Editing a minibinder against a Woesebacteria carrier domain

Target, from a carrier domain-containing protein of Candidatus Woesebacteria: MDETLNINKIKELLASQIGVEPEDIDEEDFFTEDLHMTPTDLTDFTNVLEKEGFNTAKVDFTEIETVGDLIEALFQHEELK

Starting minibinder, 86 residues: SNLEERKREALNELRRENLRKVGAYKRAYREEFEKAFDERFGKLRGEMSEKAYERARKRAFHAVVRFLAKPEIEEYERKAEEIESQ

Predicted structure:
Amino acid sequence: MDETLNINKIKELLASQIGVEPEDIDEEDFFTEDLHMTPTDLTDFTNVLEKEGFNTAKVDFTEIETVGDLIEALFQHEELK
Amino acid sequence: SNLEERKREALNELRRENLRKVGAYKRAYREEFEKAFDERFGKLRGEMSEKAYERARKRAFHAVVRFLAKPEIEEYERKAEEIESQ
């Protein structure tokens, strides 16, 4: 899949989840401090991502702080296959 | 419930406003910060991975932005707590 299209899709899904526009989201945004998401919000978002075809099973969420961290983690495992 | 829906809508609008206000600081200061950071720390790229360097720069910028936008962040926190307490 095209990485740019996947990044845009992830931002669209996140924006929809938290009630903002995709252009309001920056990869440097922290989920908790910038987007004001709770741990429950993050869990719900991972379920949304899986329904849309993203594989979250190998993501170490203890290492995820920003939108960019999640994007990188989601695409990192394709290189390890 | 209608009350819970109104609270969610209010929190979403507040989040949007805060994101836009903090985002304005990010846009205004990113270039200046990254130039200064790279001038001071750019030689460390030979001693660490590019990923580690970019992560450090990202975290440092985040800290600066939160410092500059502290009044806006505190306003968000106050208003969000008020909405949640309804």

The site was an acidic surface of loops and short helices. The binder's first helix crossed a hydrophobic patch formed by target Ile18, Val20 and Leu35 and reached target Asp24, Glu28, Asp29 and Asp34. Its second helix covered target Phe30 and the acids Glu33, Glu65 and Asp69. All structures and changes in binding came from computational prediction, and none was measured at the bench. Each mutant was made from, and compared with, the best design so far, called the incumbent.

The first mutant carried R15P, R30G and E34K in helix 1. Binder Arg15 had rested against target Ile18 and Val20 and hydrogen-bonded to the backbone of Ile18 and Leu35. Binder Arg30 had paired with target Glu28, and binder Glu34 had sat close to that same acid. The calculation disfavored the combination. None of the new residues held a steady contact. Proline and glycine both tend to destabilize helices, which may have outweighed any relief of charge repulsion.

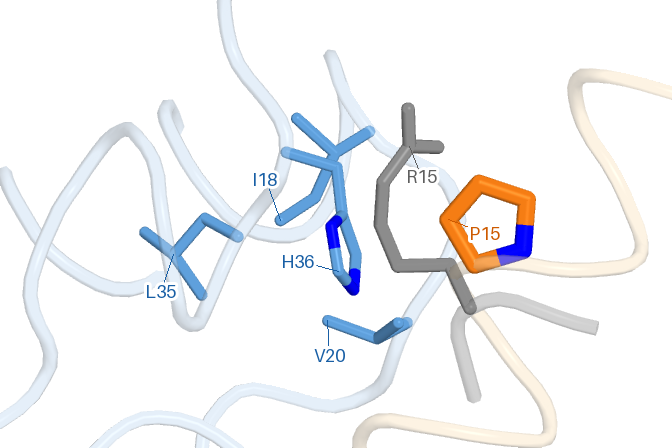
The R15P edit, with the old side chain in gray, the new one in orange, and target Ile18, Val20, Leu35 and His36 in blue. Only one of the repeated predictions is pictured each time, with dashes for its possible hydrogen bonds; the discussion ignores those that don't recur across predictions.

R16Q and L19N came next. Binder Arg16 had only grazed target Val20 and Asp24, whereas Leu19 had nestled against target Val20, Asp34 and Leu35. Predicted affinity fell. The model could not place this mutant reliably, perhaps because a small polar amide was poor cover for the hydrophobic patch.

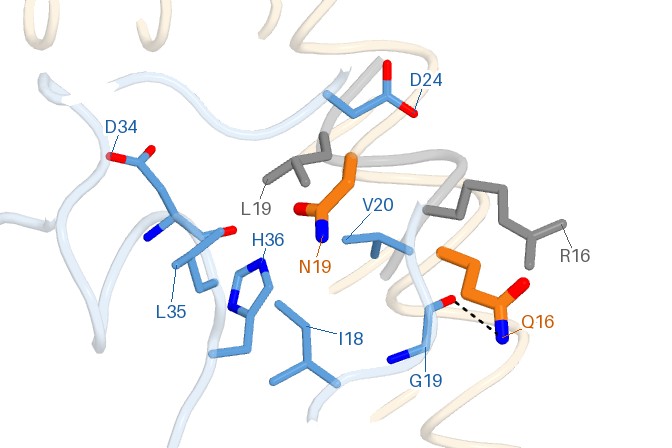
L19N and R16Q beside target Val20, Asp24, Asp34 and Leu35.

N12F and H62F put a phenylalanine on each helix. Binder Asn12 had touched target Gly19, and His62 had leaned on target Phe30 while hydrogen-bonding to Glu33. By the model, the mutant was far less likely to bind. No dependable pose emerged. Either rigid ring might have been too bulky for its position.

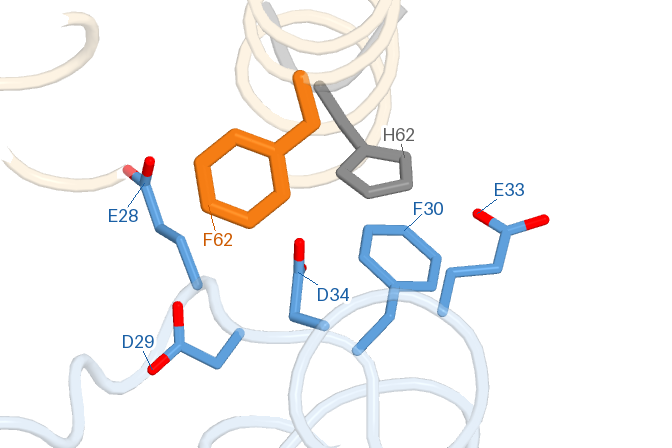
H62F, overlaid on the earlier design's pose, near target Glu28, Phe30 and Glu33.

L19Y replaced the leucine on the hydrophobic patch, and K51Y a helix 2 lysine that had brushed target Glu72. The pair was predicted to impair binding severely, and the binder's placement became uncertain. Since Leu19 had been the more engaged residue, a poor fit of tyrosine there seemed the likelier cause.

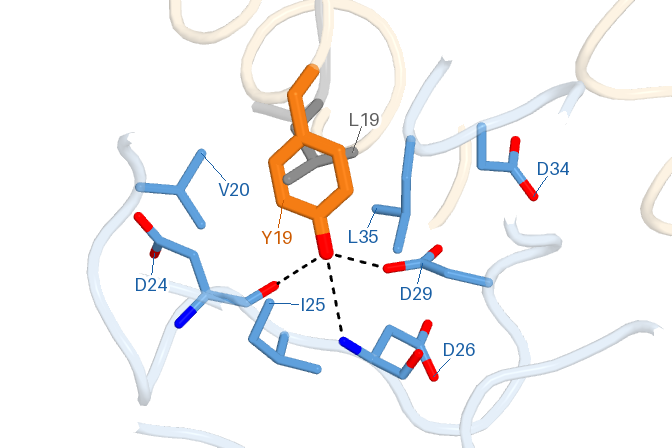
L19Y among target Val20, Asp24, Asp29, Asp34 and Leu35.

R30N was tried with F61H. Binder Arg30 had formed a salt bridge with target Glu28, while binder Phe61 had no lasting contact. Predicted binding was essentially unchanged, and the incumbent stayed. Asn30 only skimmed target Glu28 and His61 remained off the interface, suggesting that this salt bridge was dispensable.

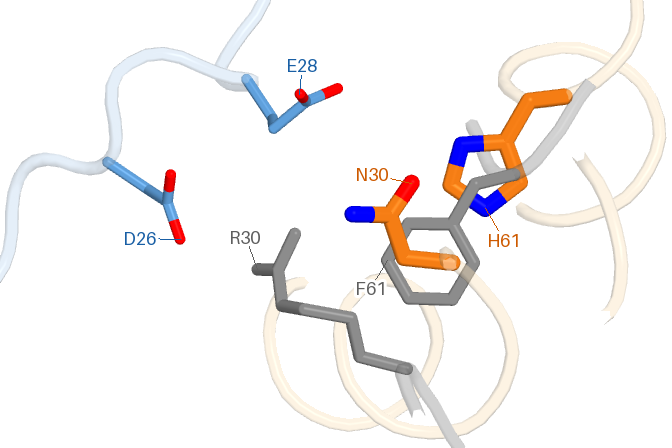
R30N and F61H, shown with target Asp26 and Glu28.

N18H changed a helix 1 asparagine that had hydrogen-bonded to target His36, and E72P a helix 2 glutamate with no regular partner. The calculation had no clear preference, so neither edit was kept. His18 made only glancing contact with target His36, and the binder shifted. Its Arg15 left target Val20 and the Leu35 backbone for Asp41 and the His36 backbone, so the gains may have offset the losses.

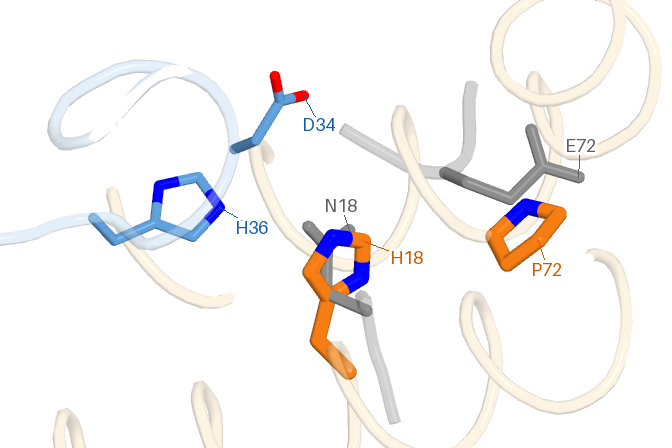
N18H and E72P, shown with target Asp34 and His36.

R16N and K51H altered two marginal binder residues, the first near target Val20 and Asp24, the second near target Glu72. The model rated this mutant less likely to bind. Yet Asn16 settled against target Val20, and His51 hydrogen-bonded to target Glu72. Binder Lys26 traded target Asp34 for Asp26, and binder His62 traded target Glu33 for Asp34. These contacts did not explain the result, though removing positive charge opposite an acidic surface may have mattered.

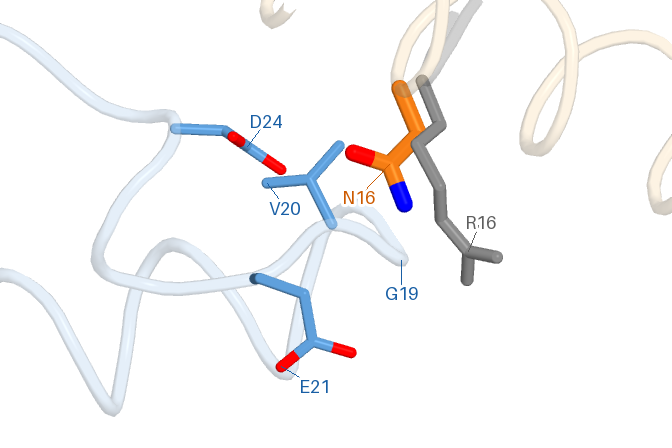
R16N beside target Gly19, Val20, Glu21 and Asp24.

K26I and R30E followed in helix 1. Binder Lys26 had bridged target Asp29 and Asp34, and Arg30 had paired with target Glu28. The calculation strongly disfavored the mutant and gave no trustworthy pose. Isoleucine could not pair with the aspartates, and the added glutamate probably repelled the acidic loop.

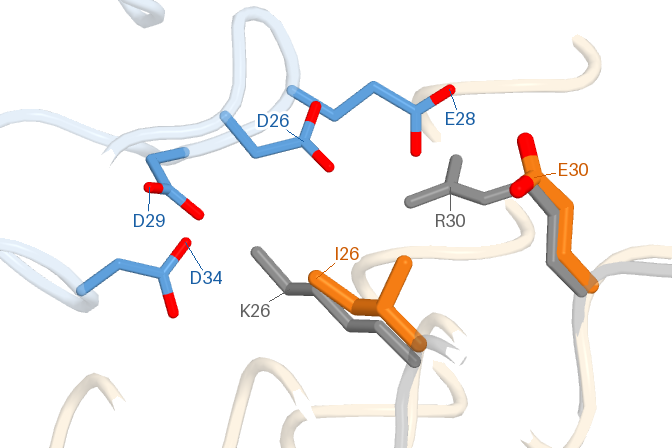
K26I and R30E, overlaid on the earlier design's pose, with target Asp26, Glu28, Asp29 and Asp34.

The next mutant combined L19R, on the hydrophobic patch, with R66Y in helix 2. Binder Arg66 had held target Glu33 through packing, a salt bridge and a backbone hydrogen bond. Predicted affinity fell steeply, and the binding geometry was unresolved. Charge forced against target Val20 and Leu35, loss of the grip on Glu33, or both could have been responsible.

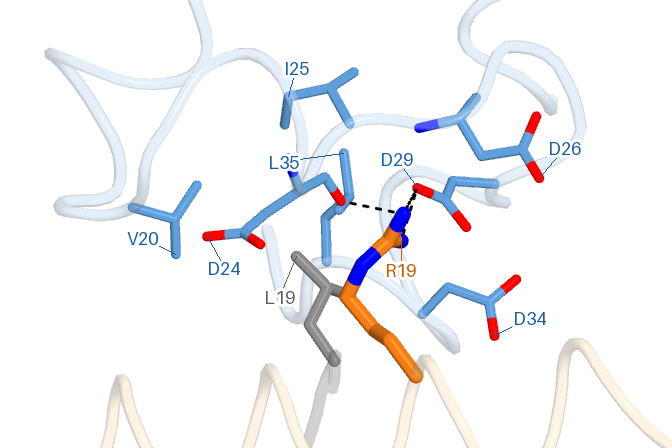
L19R among target Val20, Asp24, Asp34 and Leu35.

R20Y, K26R and R59E each changed a salt-bridging residue. Binder Arg20 had paired with target Asp24, Lys26 with target Asp29 and Asp34, and Arg59 with target Glu65. Together the edits were predicted to impair binding greatly. The model found no convincing arrangement. K26R preserved charge, but the other edits made the binder more negative, which probably suited this site poorly.

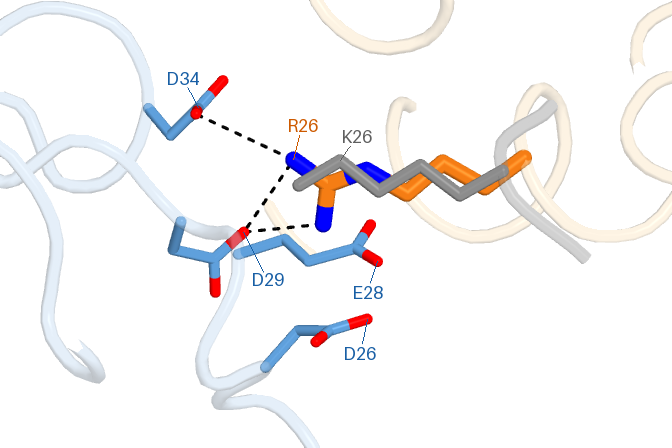
K26R facing target Asp26, Glu28, Asp29 and Asp34.

V22N, R30H and F61N were made together. Binder Val22 had lightly touched target Asp34, Arg30 had paired with target Glu28, and Phe61 had stayed off the interface. This mutant was disfavored by the calculation. Asn22 kept the light touch, the other new residues found no partner, and binder Arg66 lost its hydrogen bond to the target Glu33 backbone. As the Arg30 bridge had seemed expendable, the two asparagines may instead have loosened the binder's own packing.

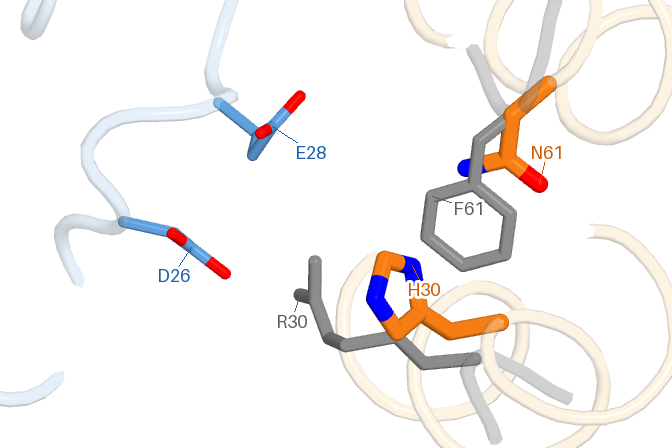
R30H and F61N, shown with target Asp26 and Glu28.

R59N and H62M changed neighboring turns of helix 2, still on the starting design. Binder Arg59 had paired with target Glu65, and His62 had contacted target Phe30 and Glu33. Predicted affinity rose sharply, and the mutant became the incumbent. Asn59 lay against target Phe30, and Met62 against target Glu28. Binder Arg66 gained a salt bridge to target Asp34, Lys26 moved from that acid to target Asp26, and Arg15 reached the target His36 backbone. Binder Lys58 released target Asp69, and Arg66 the target Glu33 backbone. A shorter residue beside a flexible hydrophobic one may have seated the helix better, although neither edit was tested alone.

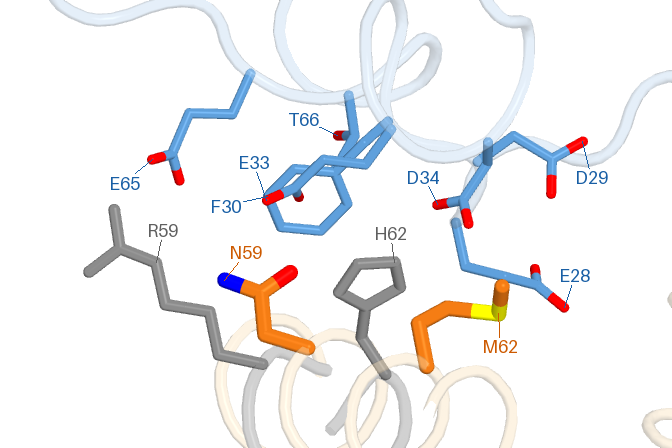
H62M and R59N near target Glu28, Phe30, Glu33 and Glu65.

R16K, A28K and K58R were added to that design. In it, binder Arg16 had hydrogen-bonded to the target Gly19 backbone, Ala28 had no stable contact, and Lys58 had rested on target Glu28. The calculation favored the mutant, and all three edits were carried forward. Lys16 met target Val20, while Lys28 stayed unengaged. Arg58 lay along target Glu28 and Thr66, hydrogen-bonded to Thr66 and formed a salt bridge with Asp69. Binder Arg20 also renewed its pairing with target Asp24. Arginine's longer reach and broad charged head at position 58 offered a plausible reason.

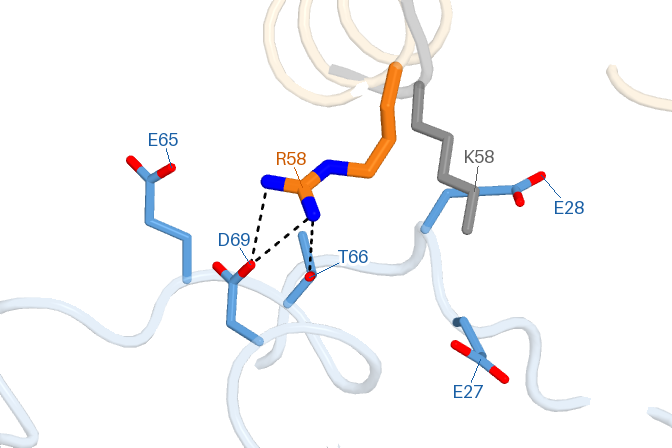
K58R beside target Glu28, Glu65, Thr66 and Asp69.

K26L and R55Q changed a basic residue on each helix. Binder Lys26 had bridged target Asp26 and Asp29 and touched Glu28. Binder Arg55 had bridged target Glu65 and Asp69 and hydrogen-bonded to the Glu63 backbone. Binding became much less likely, by the model, and no pose was credible. Neutral side chains probably left both acidic clusters short of countercharge.

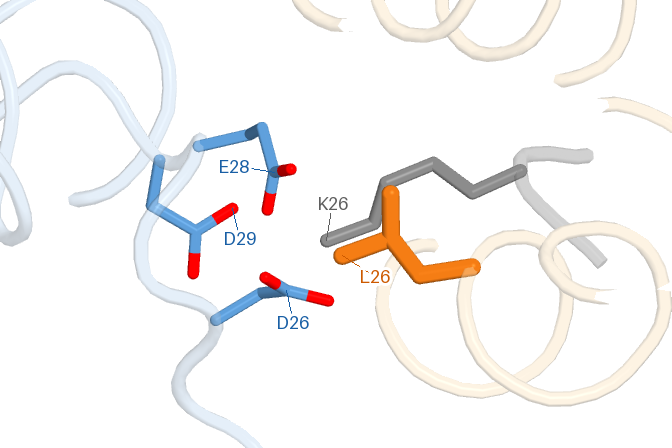
K26L facing target Asp26, Glu28 and Asp29.

R15S was paired with M62K. Binder Arg15 had covered target Ile18 and Val20 and hydrogen-bonded to the backbone of Ile18, Leu35 and His36, while Met62 had rested on target Glu28. There was a large fall in predicted affinity. In a shifted pose, Ser15 touched target His36, and Lys62 engaged target Asp34 and the Glu28 backbone. New salt bridges formed along helix 1, but binder Asn12 and Lys16 came away from target Gly19 and Val20. The added charge pairs apparently could not replace the lost packing.

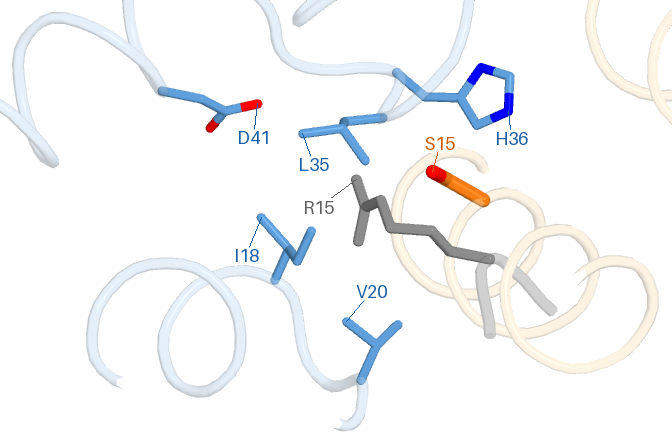
R15S near target Ile18, Val20, Leu35 and His36.

K16F, L19F and R20Y made a stretch of helix 1 aromatic. Binder Lys16 had touched target Val20, Leu19 had sat among target Val20, Asp24 and Leu35, and Arg20 had paired with target Asp24. The set was heavily disfavored by the calculation. The binder docked differently, with its new rings on a surface that included target Thr32, Pro39, Leu42 and Phe61. They may have been too large for the original patch.

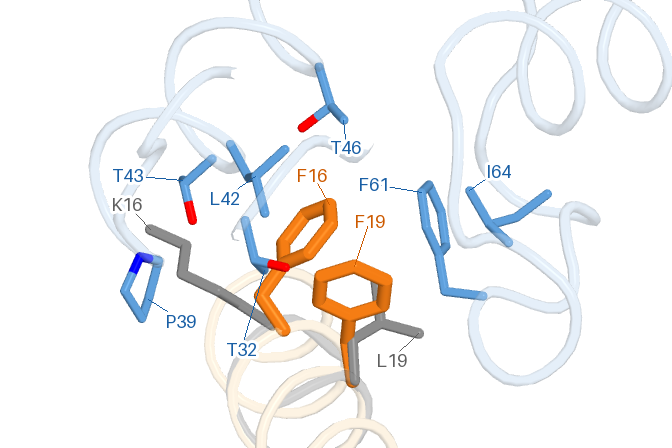
K16F and L19F, with the earlier binder overlaid on the mutant's pose, near target Thr32, Pro39, Leu42 and Phe61.

R15M was combined with E77V. Binder Arg15 had spanned target Ile18 and Val20 and bonded to the nearby backbone, while Glu77 in helix 2 had no persistent contact. The edits were predicted to improve binding, and both were kept. Met15 fitted against target Val20 and His36, Val77 just reached that histidine, and binder Met62 gained contact with target Phe30. A long nonpolar chain thus seemed able to stand in for arginine's hydrogen bonds, though removing an acid at position 77 may also have helped.

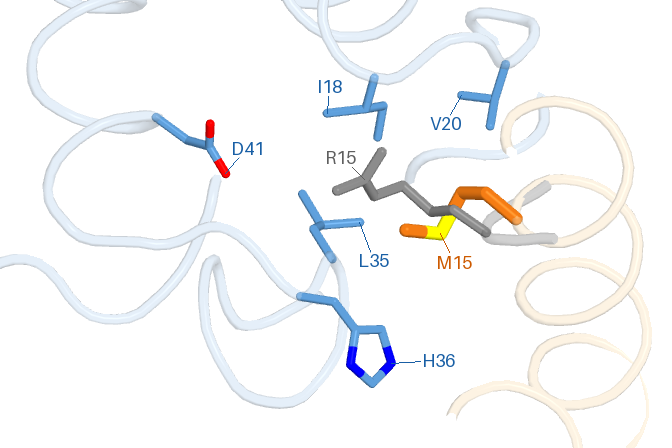
R15M near target Ile18, Val20, Leu35 and His36.

That mutant was the best design overall, with predicted binding far better than at the start. It carried R15M, R16K, A28K, K58R, R59N, H62M and E77V, and its interface was modelled with confidence.

Final sequence: SNLEERKREALNELMKENLRKVGAYKRKYREEFEKAFDERFGKLRGEMSEKAYERARRNAFMAVVRFLAKPEIEEYVRKAEEIESQ

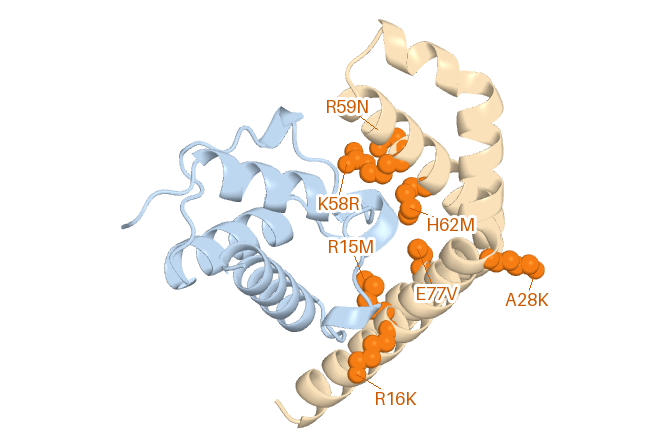
The final complex, with the target in pale blue, the binder in pale orange, and side chains that differ from the start as orange spheres.

The predictions favored flexible, nonaromatic side chains on this target's hydrophobic spots, surrounded by positive charge. On helix 1, that meant Met15 and Leu19 over target Val20, Leu35 and His36, with binder Lys16, Arg20 and Lys26 meeting target Glu21, Asp24 and the Asp26/Asp29 pair, respectively. On helix 2, it meant a compact Asn59 and a pliable Met62 over target Phe30, binder Arg55 and Arg58 on target Glu65 and Asp69, and binder Arg66 at target Glu33 and Asp34. The salt bridge from binder Arg30 appeared optional.

Every mutant that replaced binder Leu19 or Lys26 was disfavored, although edits always came in groups, so the role of any single position remained an inference. The predictions also argued against proline or serine at binder position 15, phenylalanine or lysine at 62, a cluster of aromatic rings around 19, and new acids facing the target's acidic loops.